# Fitting a Minibinder to a LysR Family Regulator

How does a protein grip a helical surface where alanines and glycines lie among larger hydrophobic side chains and scattered polar groups? Our target, a LysR family transcriptional regulator from Hyphomicrobiales, poses this problem to a 69-residue, two-helix minibinder. All structures and binding outcomes here are computed, not measured.

Target: MAALVQTLAVAEHLNFRHAANALGIAQSSVSARVKALEEDLGILLFERHARGVRLTEAGRHFIEQVATGIDQLDHAVRTAGMAGCASASMP

Starting binder: SSKRKERRYRRLQREFRDLIEEAAERAAELLRRSRDSDGDPDITRETLESLVRAARHLDEFLEEFFREN

The predicted pose of the binder on its target:
């Protein structure tokens, strides 16, 4: 949970500090969690360059697939919530 | 080694499972609250199908990823 969510935030912001700020946690915690995930995967997800952080080719693929699955989870929760919303909006 | 790879795989699999379980619990709560207001059975079906799709997608991706790496 925490490692995947934090990694997605870094991919979205392309900046460890901005991702940490958005999550309300320390930057060092985000950096450590992403590094641990990279070690578990056996690949680098991110690389640094002059303008900040970017995804590696393998990182782009990993993030894309994880984000797809999480989007389906979000869709399920939103769909379930529509049942309550539809009831509230009844004419 | 393959034992370390297997342990890494299961750790990430547990993270995916935890995300799926959290979403499923939240969705189930929302569906239960709507039953008294004549909840739409198509909404229940779509909700469950989305959870199954997410779980299948993540499980298949994780398995293929560690097989290739």
């Amino acid at each position: 949970m925490a490692a995947l969510v934090q990694t997605l935030a870094v991919a979205e912001h392309l900046n460890f500090r901005h991702a940490a700020n958005a999550l309300g946690i320390a930057q060092s915690s985000v950096s450590a969690r992403v590094k641990a995930l990279e070690e578990d995967l056996g690949i680098l997800l991110f690389e640094r360059h002059a303008r900040g952080v970017r995804l590696t080719e393998a990182g782009r693929h990993f993030i894309e697939q994880v984000a797809t699955g999480i989007d389906q989870l979000d869709h399920a929760v939103r769909t379930a919530g529509m049942a309550g919303c539809a009831s509230a909006s009844m004419p | 080694s393959s034992k370390r790879k297997e342990r890494r795989y299961r750790r990430l699999q547990r993270e995916f499972r935890d995300l799926i379980e959290e979403a499923a619990e939240r969705a189930a709560e929302l569906l239960r609250r709507s039953r008294d207001s004549d909840g739409d059975p198509d909404i229940t079906r779509e909700t469950l199908e989305s959870l199954v799709r997410a779980a299948r997608h993540l499980d298949e991706f994780l398995e293929e990823f560690f097989r290739e790496n």

## 1. I43A

Problem: How does I43A compare with the starting design in affinity?

Solution: It is predicted to fall short. Binder Ile43, on helix 2, rests against target Thr79 and Ala83. Alanine hardly reaches them, so the likely cost is lost packing.

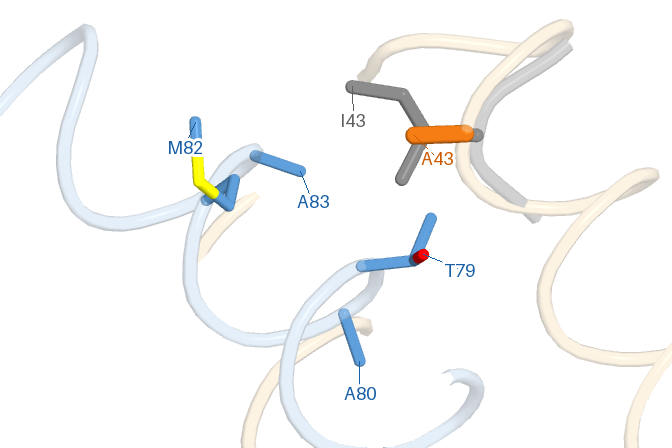
I43A, with the old side chain gray, the new orange, and target Thr79 and Ala83 blue. These views use one predicted model apiece and draw its polar contacts as dashes; the text goes by what most predictions agree on, which may be fewer bonds.

## 2. F65H

Problem: F65H and the starting design bind about equally. True or false?

Solution: False; predicted binding is far worse. Binder Phe65, late in helix 2, covers target Leu41 and Ile43. The variant cannot be placed reliably, suggesting that polar histidine suits this greasy patch poorly.

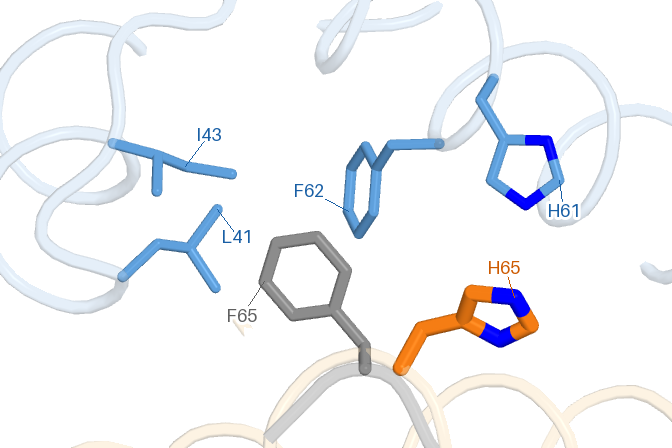
F65H beside target Leu41, Ile43 and Phe62.

## 3. A54G

Problem: How would A54G change engagement with the target?

Solution: It greatly strengthens predicted engagement and is carried forward. Binder Ala54, midway along helix 2, presses on target Gln72 and Leu73, which glycine only grazes. Nearby, binder Arg53 gains packing against target Gln72, and binder Leu58 against target Val66. Glycine usually destabilizes helices, but removing a methyl may let this one seat better.

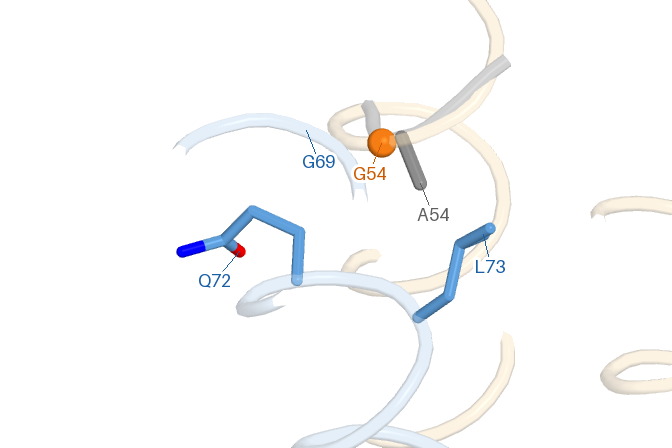
A54G opposite target Gly69, Gln72 and Leu73.

## 4. A27T

Problem: Should A27T bind worse than the best design so far?

Solution: No, it is expected to bind about the same, and is set aside. Either residue at this helix 1 position only skims target Ala76, Val77 and Ala80. Elsewhere, binder Thr47 gains packing while binder Ile20 loses it.

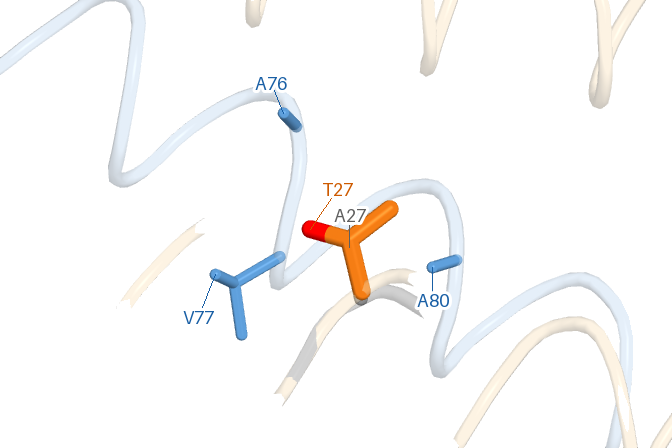
A27T near target Ala76, Val77 and Ala80.

## 5. L51A

Problem: Is it correct that L51A outperforms the best design so far?

Solution: No; it is predicted to underperform badly. Binder Leu51, on helix 2, covers target Ala76, and the variant finds no dependable binding arrangement. Alanine is probably too short to reach so small a partner.

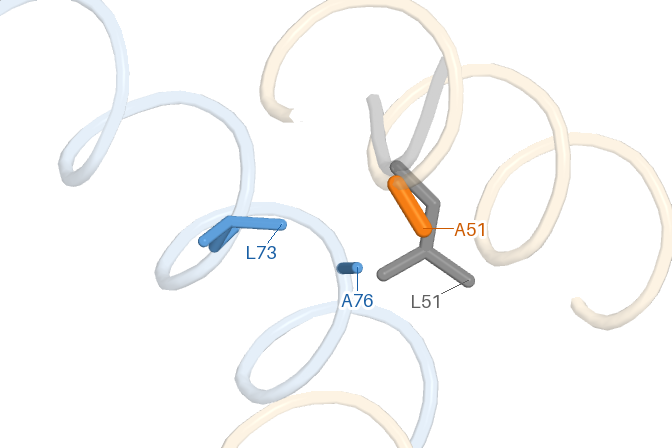
L51A facing target Leu73 and Ala76.

## 6. F16L/I43A

Problem: How does F16L/I43A compare with the best design so far?

Solution: Its predicted affinity is lower. On helix 1, binder Leu16 keeps phenylalanine's contact with target Leu4, while binder Ala43 retains target Ala83 but loses Thr79. I43A already hurts on its own, so the effect of F16L remains unclear.

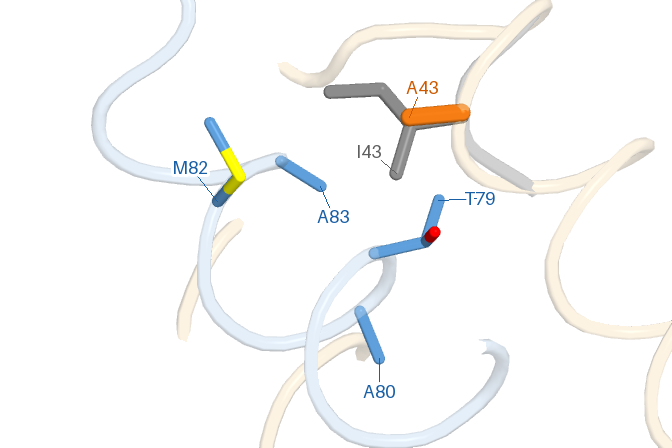
I43A beside target Thr79 and Ala83.

## 7. L58Q

Problem: L58Q binds about as well as the best design so far. True or false?

Solution: False; modelled binding is much weaker. Binder Leu58, on helix 2, lies against target Val66 and Gly69. With glutamine, no trustworthy complex emerges, perhaps because burying an amide without hydrogen-bond partners is costly.

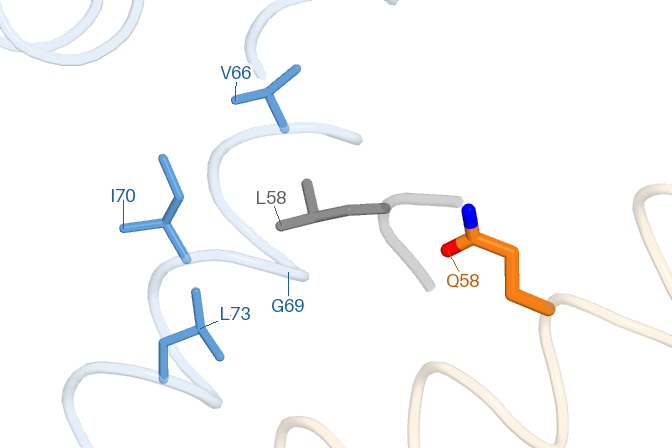
L58Q laid onto the earlier design's pose, near target Val66 and Gly69.

## 8. L58M

Problem: What would L58M do to engagement?

Solution: It weakens predicted engagement. Methionine keeps target Gly69 but trades Val66 for Ile70 and Leu73, and binder Phe61 also loses target Val66. Taken with glutamine, this suggests that both hydrophobicity and leucine's branched shape matter.

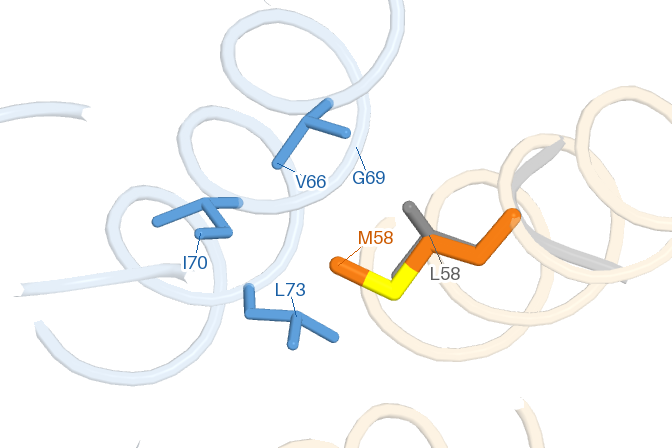
L58M among target Val66, Gly69, Ile70 and Leu73.

## 9. A23V

Problem: Should we expect A23V to bind worse than the best design so far?

Solution: Yes, far worse by prediction. Valine, like alanine, meets target Leu73 from helix 1. However, binder Leu19 loses target Ala2 and Leu4, and binder Ile20 loses target Leu73. The added bulk may prop the helix away.

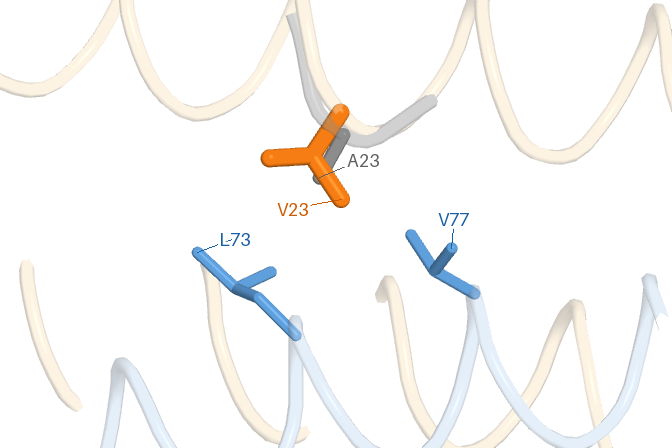
A23V beside target Leu73 and Val77.

## 10. E15Q/A27T

Problem: Is it correct that E15Q/A27T outperforms the best design so far?

Solution: Yes, it is predicted to bind better, and both helix 1 mutations are carried forward. Binder Thr27 now settles against target Ala80, while binder Gln15, like glutamate, only brushes target Ala3 and Leu4. A27T alone changes little, which implicates E15Q or the combination. Removing a charge beside nonpolar residues may help, though the contacts do not establish this.

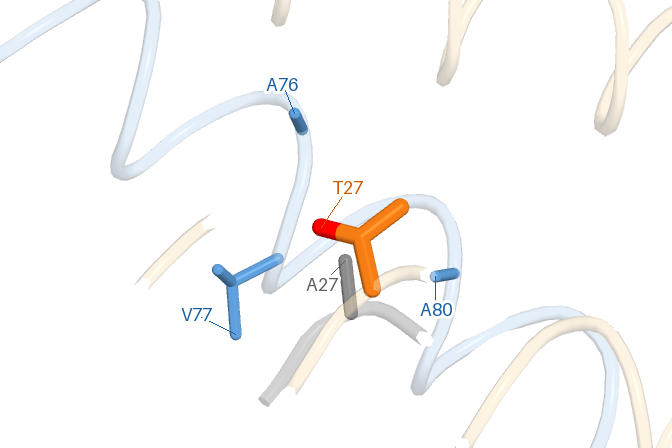
A27T facing target Ala76, Val77 and Ala80.

## 11. R53L

Problem: How does R53L compare in affinity with the best design so far?

Solution: It is predicted to match closely, and arginine stays. Binder Arg53, on helix 2, lies against and hydrogen-bonds to target Gln72. Leucine scarcely reaches that residue, so the bond appears dispensable.

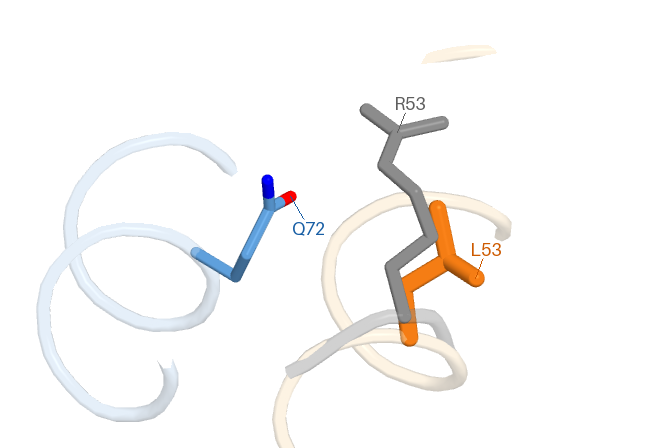
R53L near target Gln72.

## 12. I43T/H57L

Problem: I43T/H57L and the best design so far bind about equally. True or false?

Solution: False; computed binding is far worse. Before mutation, binder Ile43 contacts target Thr79, while binder His57, also on helix 2, hydrogen-bonds to the side chain and backbone of target Gln65 and covers Thr68 and Gly69. The variant's placement is uncertain. Lost hydrogen bonds, poorer packing or both could be responsible.

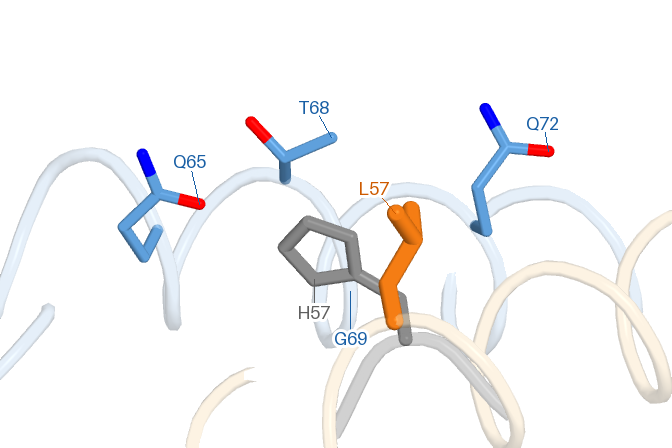
H57L opposite target Gln65, Thr68 and Gly69.

## 13. R53E

Problem: How would R53E alter engagement?

Solution: Predicted engagement is essentially unchanged, and arginine again stays. Glutamate touches target Gln72 without arginine's hydrogen bond. This position apparently tolerates positive, negative and nonpolar side chains.

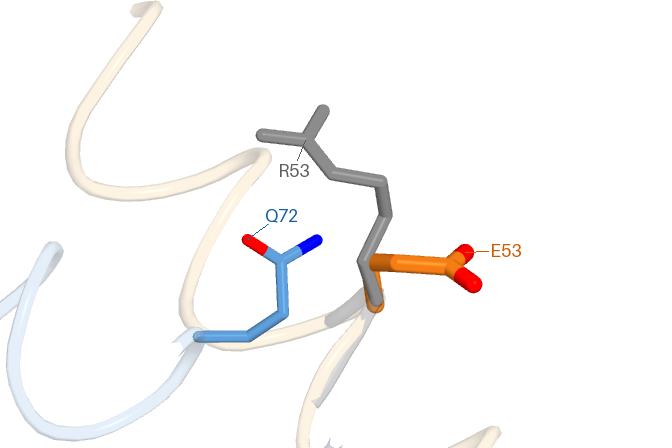
R53E beside target Gln72.

## 14. T47M

Problem: Should T47M bind worse than the best design so far?

Solution: Yes, the predicted loss is large. Binder Thr47, on helix 2, contacts target Ala76 and hydrogen-bonds to the backbone of Ala80. Methionine lies against target Thr79 and Ala80 without that bond, and binder Leu31 loses target Ala80. A long side chain probably crowds this spot.

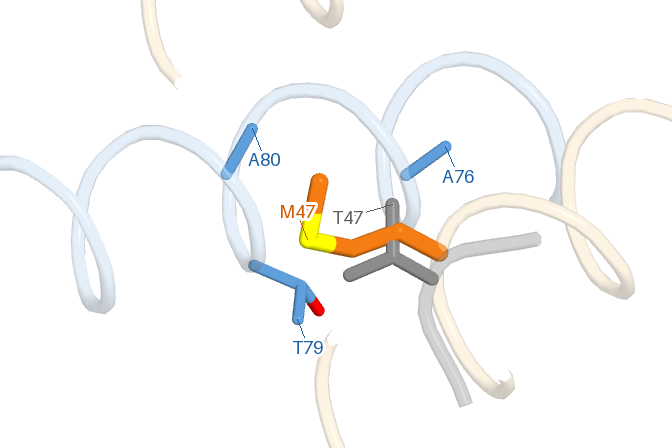
T47M near target Ala76, Thr79 and Ala80.

## 15. R8T

Problem: Is it correct that R8T outperforms the best design so far?

Solution: No; it is predicted to underperform. Early in helix 1, threonine preserves arginine's packing against target Asp40 and the hydrogen bond to its backbone. Yet binder Leu12 loses target Leu37, Asp40 and Leu41, so the cost may be indirect.

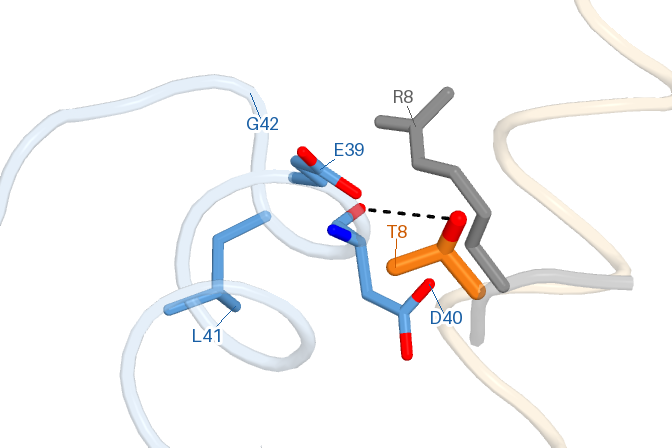
R8T beside target Glu39, Asp40 and Leu41.

## 16. L12V

Problem: How does L12V compare with the best design so far?

Solution: It is predicted to bind better and is carried forward. Valine keeps leucine's contacts with target Leu37, Asp40 and Leu41. Along helix 1, binder Arg11 gains packing against target Asp40, and binder Phe16 against target Phe62 and Val66. The shorter side chain plausibly lets its neighbours approach.

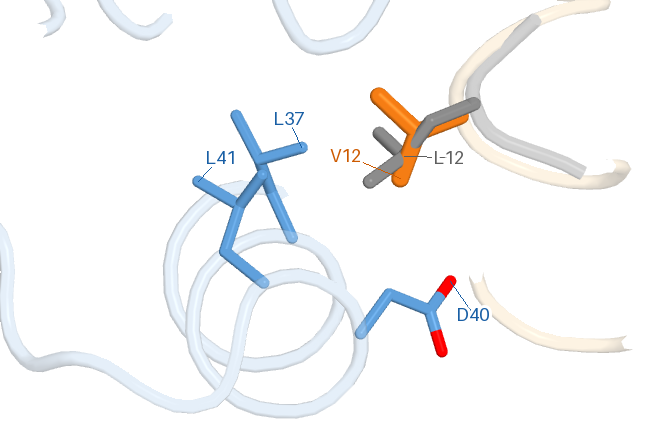
L12V among target Leu37, Asp40 and Leu41.

## What this target wants

The overall best design carries L12V/E15Q/A27T/A54G. It is predicted to bind far better than the start, with a confidently modelled interface.

Final binder: SSKRKERRYRRVQRQFRDLIEEAAERTAELLRRSRDSDGDPDITRETLESLVRGARHLDEFLEEFFREN

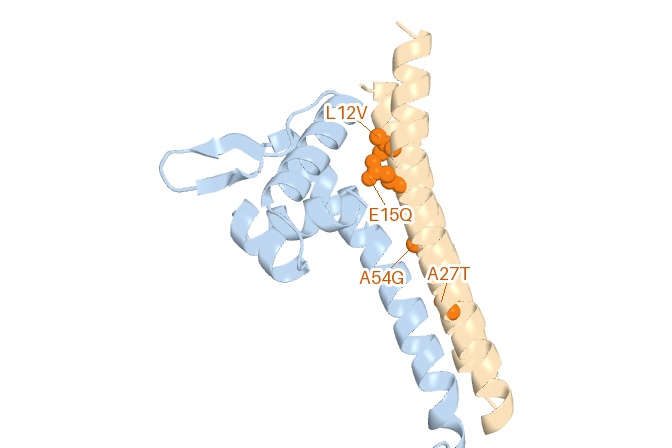
The final complex, target pale blue and binder pale orange, with mutated side chains as orange spheres.

The predictions favor substantial hydrophobic side chains along helix 2: binder Ile43, Leu51 and Leu58 against the target's alanine- and glycine-bearing helix, and binder Phe65 on target Leu41, Ile43 and Phe62. Elsewhere they favor compact residues, namely binder Val12, Ala23 and Gly54, apparently because these let neighbours pack.

Among polar binder residues, they favor Arg8 at target Asp40, Thr47 at the backbone of target Ala80 and, less certainly, His57 at target Gln65. Neutral binder Gln15 also looks useful, hydrogen-bonding in the final model to the backbone of target Ala3 and Leu4. Binder position 53 is permissive.

They argue against adding bulk at binder positions 23 and 47, trimming 43 or 51 to alanine, replacing Leu58 even with methionine, and placing polar groups at 58 or 65.